# Editing a minibinder against a Limosilactobacillus tail assembly chaperone

Target, a tail assembly chaperone from Limosilactobacillus (possibly one domain of it): MMELTVNNKELQLKFNFSSLSLWEEKILDSEGNKQDDAEMFDAIFTGLVQKSPRMLVNIINGGLAYLKNDKPSYSEVFDAVSELMGSEGVDKLAQDLMAELTANGFFKGSMKQWINSIKRQIKGYDKFFKELKKPAKSATPEEKKNYQQMVRRYQLLKDQSKPLLDEFDKMLKDTETTL

Starting design, a 71-residue minibinder: QRYFRSLSVLLFFLFMKLFFDEIKNGFGKNPKEAIKEFKKAYEKYSKEFSFSSERFRKKFEKIVKRLEKEL

The two are predicted to dock like this:
Amino acid sequence: MMELTVNNKELQLKFNFSSLSLWEEKILDSEGNKQDDAEMFDAIFTGLVQKSPRMLVNIINGGLAYLKNDKPSYSEVFDAVSELMGSEGVDKLAQDLMAELTANGFFKGSMKQWINSIKRQIKGYDKFFKELKKPAKSATPEEKKNYQQMVRRYQLLKDQSKPLLDEFDKMLKDTETTL
Amino acid sequence: QRYFRSLSVLLFFLFMKLFFDEIKNGFGKNPKEAIKEFKKAYEKYSKEFSFSSERFRKKFEKIVKRLEKEL
Repeated sequence: MMELTVNNKELQLKFNFSSLSLWEEKILDSEGNKQDDAEMFDAIFTGLVQKSPRMLVNIINGGLAYLKNDKPSYSEVFDAVSELMGSEGVDKLAQDLMAELTANGFFKGSMKQWINSIKRQIKGYDKFFKELKKPAKSATPEEKKNYQQMVRRYQLLKDQSKPLLDEFDKMLKDTETTL
Repeated sequence: QRYFRSLSVLLFFLFMKLFFDEIKNGFGKNPKEAIKEFKKAYEKYSKEFSFSSERFRKKFEKIVKRLEKEL
């Protein structure tokens, strides 16, 4: 059971519909718009796997939403989480949040759906890439160079995304095998 | 501060940029035909994209409209 000490009070984290309501209001897309649940969880789980300090604060802030009028301010939560990161470390905090979220069947299901959808998305891009043809023998040197650069950019993108996906899979498996 | 990156969306925009650049390179000097072929390829493979093709269809349409405006 995960707790946060704020203003010398130990507050229990609870991830429930109050958390969802707060996240829907506060976790916005790059244009400042509200997102549907799938997009919101995409942002949340991206931040969790990247161990983004600001996202970790926002996740925890939602875990206190059930307190309503007794909920600490965002600023108070930010300060408390910053202290916890300093004493416990960002990696440990992210792992603890992962375990707390997976204790709820809805959030666990959302995590599994998220990683599977990212893997499916990458498979779709591989099929799209296979439809692209090599330059013809008559292609200019510039056209051949552009194709080689595209192949390198595509490979780089895949190499950057795979470690994130592997880390999330590891975190999820670690919470399942602690029995 | 409340604007957070989403991996699925980031991957989508990066891949769409890469795939349009490749299609455009294959068609060279005819950007209208490149956009037409880009739309065809998206429709063919949209089912393979994450979450649902409907979710990303609006984002794809914005990409296409921006590309058409630049022409």

The site is mostly helical. The binder's opening loop lies along target L28 to G32, and its first helix runs from target D42 and T46 past Y125 and F128 to M150 and R153. Its second helix faces target G124 to E131, and its third sits near E39.

Nothing here was measured: the structures and all effects on binding are computed predictions. Each mutant is made from the running best, initially the starting design, and compared with it. Edited residues belong to the binder, and the partners they touch belong to the target.

## F15Q/D21Y/E22D/F49Y

F15 packs against target Y125, Y154 and L157, and D21 forms a salt bridge with R153. E22 touches L132 and M150, while F49 rests on G124 and Y125.

The mutant is predicted to be strongly deleterious. It has no reliable pose, so its contacts are unknown. Making a hydrophobic contact polar while removing a salt bridge could be costly, but the four edits cannot be separated.

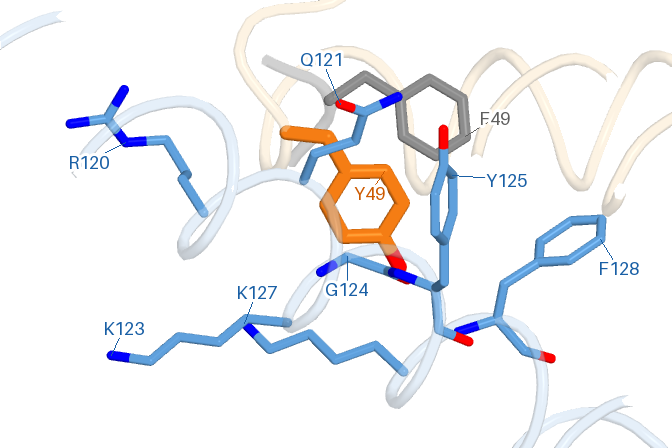
F49Y near target G124, Y125 and F128, with the mutant laid onto the earlier pose; close-ups show old side chains in gray, new ones in orange and target residues in blue. Dashes in these pictures mark polar contacts in a single prediction; the discussion ignores those that don't recur across predictions.

## Y45F

Y45 lies against target K127, F128 and E131 and hydrogen-bonds to E131. Removing its hydroxyl is predicted to be neutral.

F45 loses the hydrogen bond and the K127 contact but still packs on F128 and E131. The ring probably matters more than the hydroxyl. The running best keeps Y45.

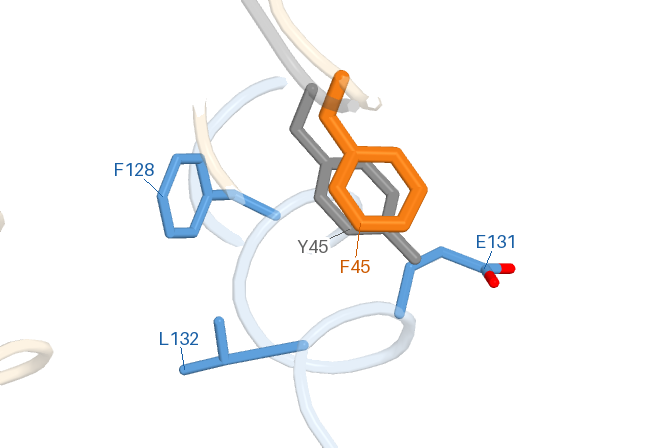
Y45F beside target F128, E131 and L132, with the old binder laid onto the new pose.

## S6I/K62R

S6, in the opening loop, touches target D42. K62, in the third helix, pairs with target E31.

Together these edits are expected to reduce affinity sharply, and no dependable pose emerges. Arginine preserves the charge, so suspicion falls on a branched isoleucine crowding D42, though neither edit is tested alone.

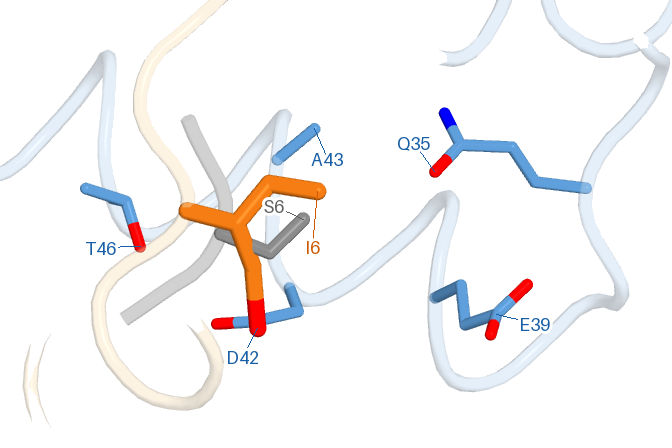
S6I among target E39, D42, A43 and T46.

## E22Y/F49M

E22 in the first helix touches target L132 and M150, and F49 in the second lies on G124 and Y125. This pair of edits is expected to enhance affinity and becomes the running best.

Y22 packs against N146, Y147 and M150 and hydrogen-bonds to the K133 backbone, while M49 stays on G124. A ring with a polar tip plausibly suits this partly hydrophobic patch better than a carboxylate, but the two edits share the credit.

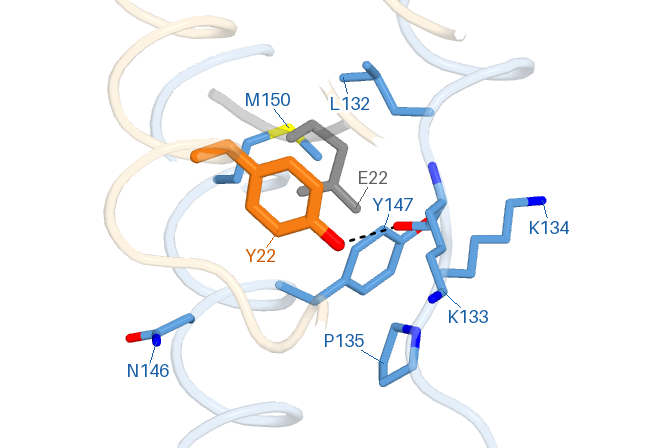
E22Y near target K133, N146, Y147 and M150.

## R5N/S6G/L14Q/F19M

R5 only grazes the target around L28 to S30, D42, A43 and T46, and S6 now hydrogen-bonds to D42. L14 touches L157, while F19 packs on F128, F129, L132 and Y154.

The combination is predicted to be beneficial, and all four edits are carried forward. N5 and G6 make little contact, Q14 keeps L157, and M19 packs on F128, L132 and M150. Binder Y3 and F4 gain contacts with target L28, including a backbone hydrogen bond from F4. Smaller residues at 5 and 6 may let the loop settle, although no edit is isolated.

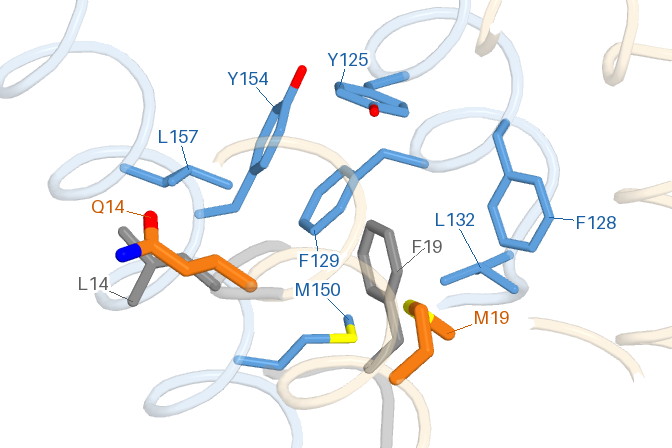
F19M and L14Q with target F128, L132, M150 and L157.

## F12L

The backbone of F12, in the first helix, hydrogen-bonds to target Y125. Leucine here is expected to reduce affinity.

L12 keeps that bond, so the local contacts do not explain the result. The ring may support the binder's own packing. F12 stays.

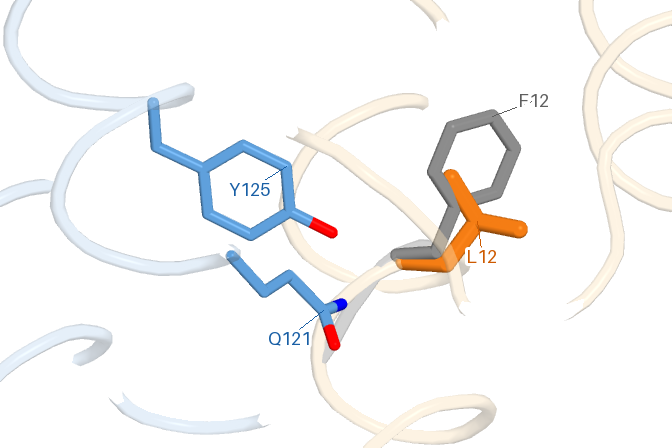
F12L next to target Q121 and Y125.

## E48P/S50N

E48, in the second helix, forms a salt bridge with target K127, packs on G124 and makes a backbone hydrogen bond to Q121. S50 merely brushes Q121.

The model predicts a deleterious effect, and the mutant is set aside. P48 only skims R120 and G124, and N50 has no lasting partner. Proline lacks both a charge and a backbone NH, so it may cost the salt bridge and distort the helix as well.

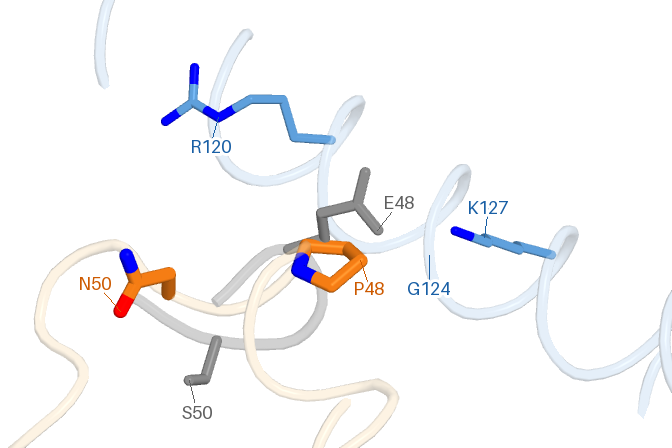
E48P and S50N opposite target R120, G124 and K127.

## F38L/F51M/S52A/F56D

F38 packs on target F128, and F51 on A38 and D42. S52 lightly touches D36, as F56 does E39 and Q121.

These edits are expected to reduce affinity and are not kept. M51 moves to Y125, while L38, A52 and D56 hold no persistent target contact. Losing three rings at once may loosen both the interface and the binder's core.

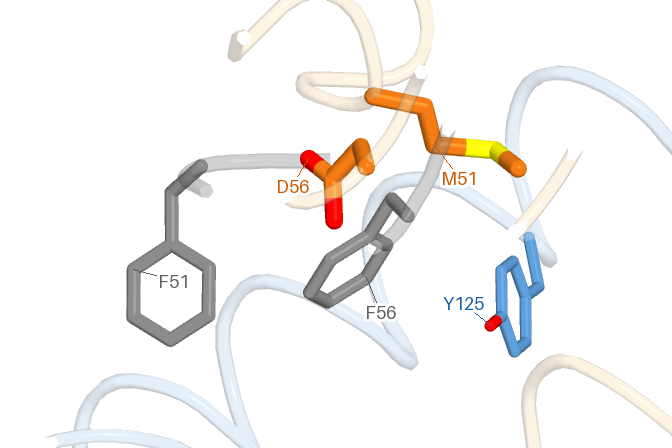
F51M and F56D with target Y125, the old binder laid onto the new pose.

## F12T

F12 again starts with its backbone bond to target Y125. Threonine is predicted to be strongly deleterious, so the running best stands.

T12 hydrogen-bonds to both Q121 and Y125, but binder Y22 loses its hold on target N146. Taken with F12L, this suggests that position 12 needs hydrophobic bulk, ideally a ring, which extra polar bonds do not replace.

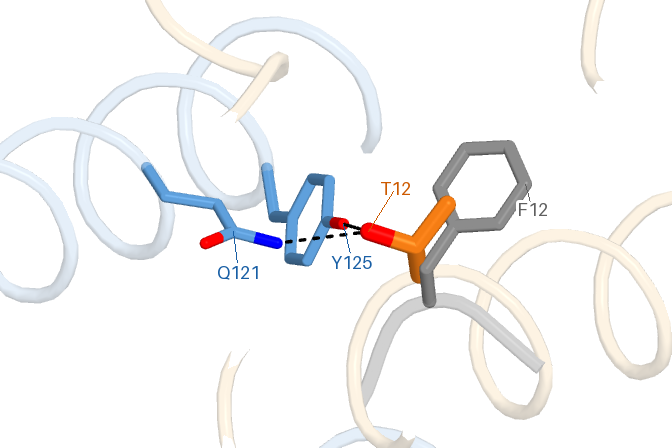
F12T beside target Q121 and Y125.

## L18F/G26F/F38L/M49D

L18 packs on target M150, R153 and Y154, G26 grazes E143 and N146, and F38 touches F128. M49 covers G124, Y125 and F128, with backbone bonds to Q121 and Y125.

The net effect is predicted to be neutral, leaving the running best unchanged. F18 adds F129 and L157, F26 reaches K134 and P135, and L38 retains F128, but D49 makes only faint contact. Gains in packing may offset the loss at 49.

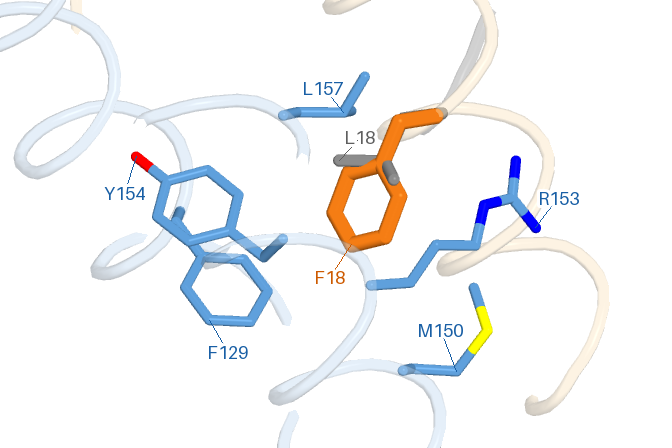
L18F among target F129, M150, R153, Y154 and L157.

## S8W/L18I

S8, early in the first helix, hydrogen-bonds to target Q121 and makes backbone bonds to D42 and Q121. L18 rests on M150, R153 and Y154.

Affinity is expected to fall, and neither edit is kept. W8 packs widely, on A38, D42, S117, I118 and Q121, but loses the side-chain hydrogen bond. I18 trades Y154 for L157. Binder L7 and L11 also lose packing, hinting that the large indole displaces the helix.

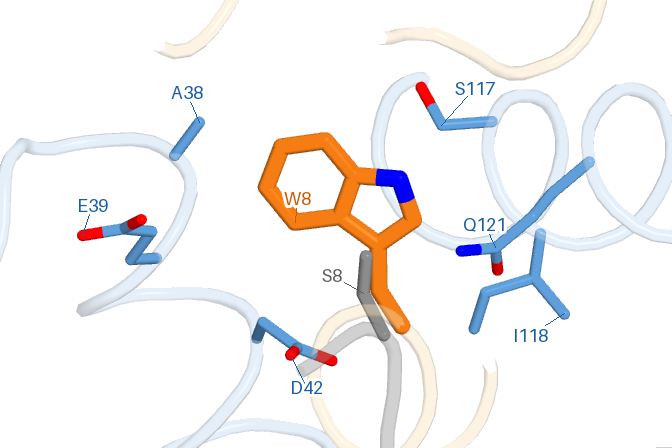
S8W surrounded by target A38, D42, S117, I118 and Q121.

## Q14Y/F27M

Q14 touches target L157, and F27, in the loop after the first helix, brushes L132 and K133. The pair is predicted to be deleterious and is dropped.

Y14 still packs on L157, and M27 only grazes E143. Binder F15, M19 and D21 each lose a packing contact, but the edited positions offer no clear reason why.

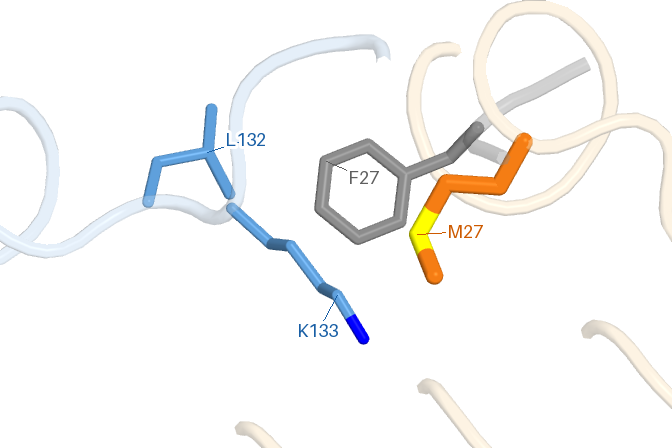
F27M near target L132 and K133.

## F4V/V9T/D21E/F56V

F4 packs on target R54 and M55 and bonds backbone to backbone with L28. The V9 backbone bonds to D42, D21 pairs with R153, and F56 skims E39 and Q121.

This mutant is expected to reduce affinity and is not adopted. T9 adds a hydrogen bond to D42 and E21 keeps the salt bridge, but V4 only brushes A43 and V56 has no stable contact. Valine is probably too short to anchor the opening loop, though other edits may contribute.

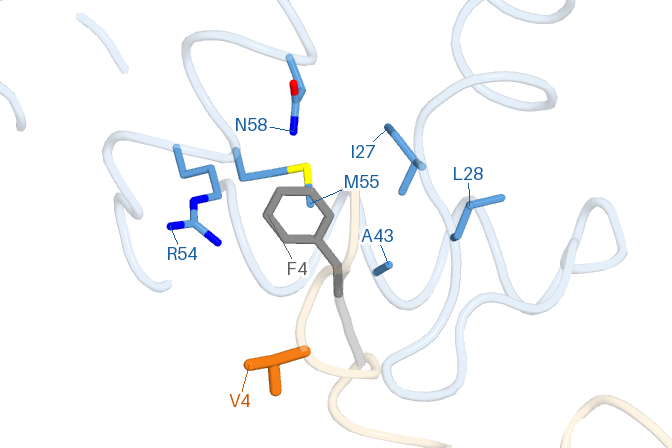
F4V near target I27, L28, R54 and M55.

## R57K

R57, in the third helix, has no persistent contact with the target. Lysine is predicted to leave affinity essentially unchanged.

K57 likewise finds no partner, as one might expect of a conservative swap away from the interface. R57 remains.

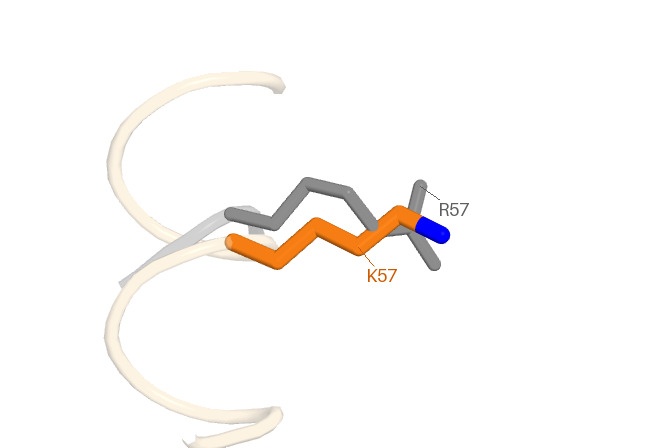
R57K, with no target residue close enough to be drawn.

## R55K

R55, also in the third helix, packs on target D29 and E39 and forms a salt bridge with D29. The swap is predicted to be neutral, and R55 is retained.

K55 pairs with both D29 and E39 and hydrogen-bonds to Q35. Either cation seems to suit this acidic patch, perhaps because exposed polar contacts compete with water and add little.

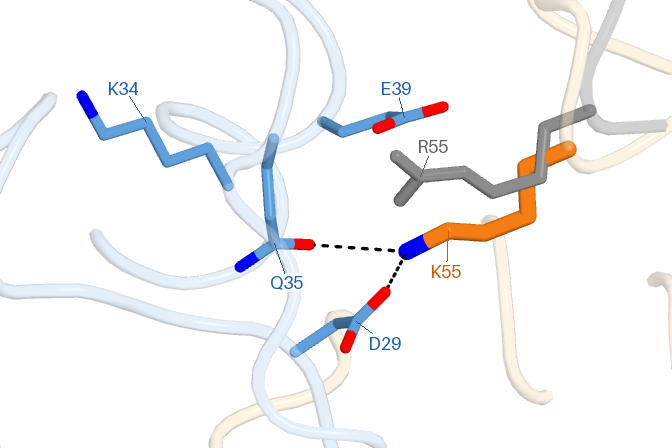
R55K facing target D29, Q35 and E39.

## L11I/F15N/F27L/E48D

L11 packs on target I122, L157 and S161, and F15 on Y125, F128, Y154 and L157. F27 brushes L132 and K133, while E48 contacts Q121, G124 and K127.

The set is predicted to be deleterious and goes no further. I11 packs only on I118, N15 only on Y125, and L27 on nothing consistently. D48 keeps the K127 salt bridge but loses Q121 and G124. Thinner hydrophobic packing at 11 and 15 is a likely cause.

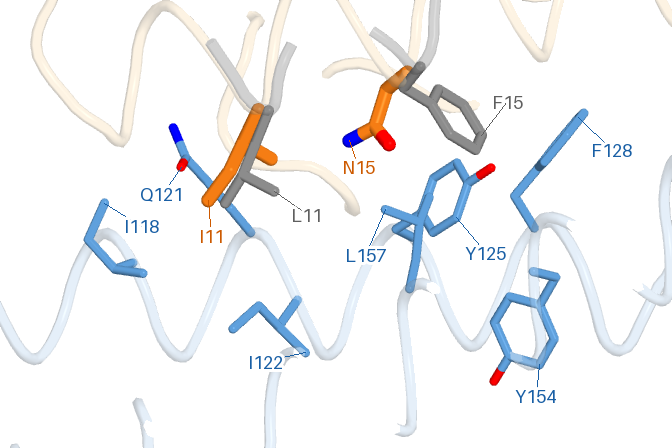
L11I and F15N among target I118, I122, Y125, F128 and L157.

## L7Y/Q14E/E48D/F51M

L7 packs on target T46 and L165, with backbone bonds to D42 and T46. Q14 touches L157, E48 contacts Q121, G124 and K127, and F51 lies on A38 and D42.

A reduction in affinity is expected, so the running best holds. Y7 adds packing on I118, S161 and L164 and hydrogen-bonds to S161, and E14 keeps L157. However, D48 retains only its salt bridge, and M51 again shifts to Y125. Those changes may outweigh any gain from the tyrosine.

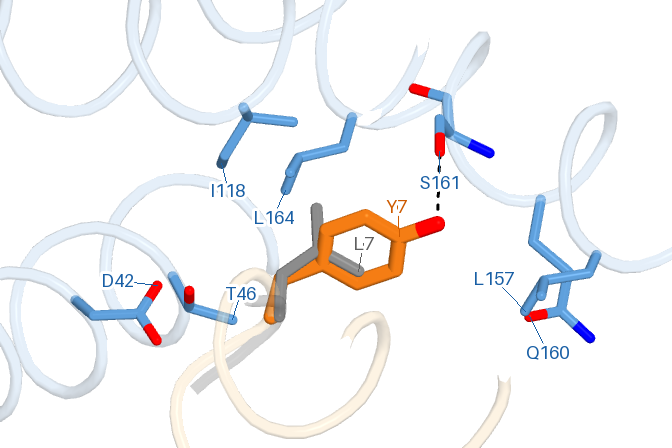
L7Y with target T46, I118, S161 and L164.

## A41L

A41, in the second helix, touches only target F128. Leucine is expected to enhance affinity, and this mutant becomes the running best.

L41 packs on F128, E131 and L132, and binder F15, L18 and M19 all gain contact with target F129, although F15 gives up Y154 and L157. The longer side chain probably fills space that alanine leaves open. As a lone edit, it can take the credit.

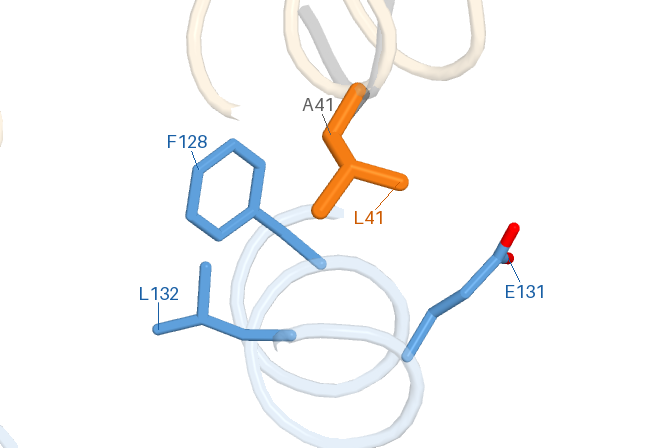
A41L against target F128, E131 and L132.

## What this target wants

The best design carries R5N/S6G/L14Q/F19M/E22Y/A41L/F49M. It has a confidently modelled interface and is predicted to bind far better than the start.

Final design: QRYFNGLSVLLFFQFMKLMFDYIKNGFGKNPKEAIKEFKKLYEKYSKEMSFSSERFRKKFEKIVKRLEKEL

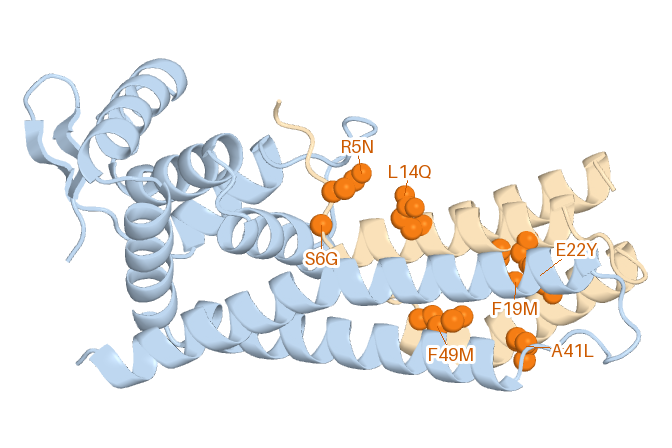
The final complex, with the target in pale blue, the binder in pale orange and side chains that differ from the start as orange spheres.

The predictions favor hydrophobic cover for target Y125, F128, F129 and L132, supplied by binder F15, L18, M19, F38, L41 and M49, with a ring at 45. Binder L11 and Y22 extend that cover toward target I122 and M150. Single edits give the firmest lessons: leucine over alanine at 41, and phenylalanine over leucine or threonine at 12.

Evidence from combined edits is less certain. It favors rings at binder positions 4 and 51 and small residues at 6 and 8, close to target D42. Around the rim, the favored design sets acids at 21 and 48 against target R153 and K127, with glutamate preferred at 48, and either arginine or lysine serves at 55 beside target D29.

The modelled results argue against small polar residues at 12 or 15, proline at 48, and stripping several rings at once. They also warn that added hydrogen bonds or broader contact at one position need not raise predicted affinity.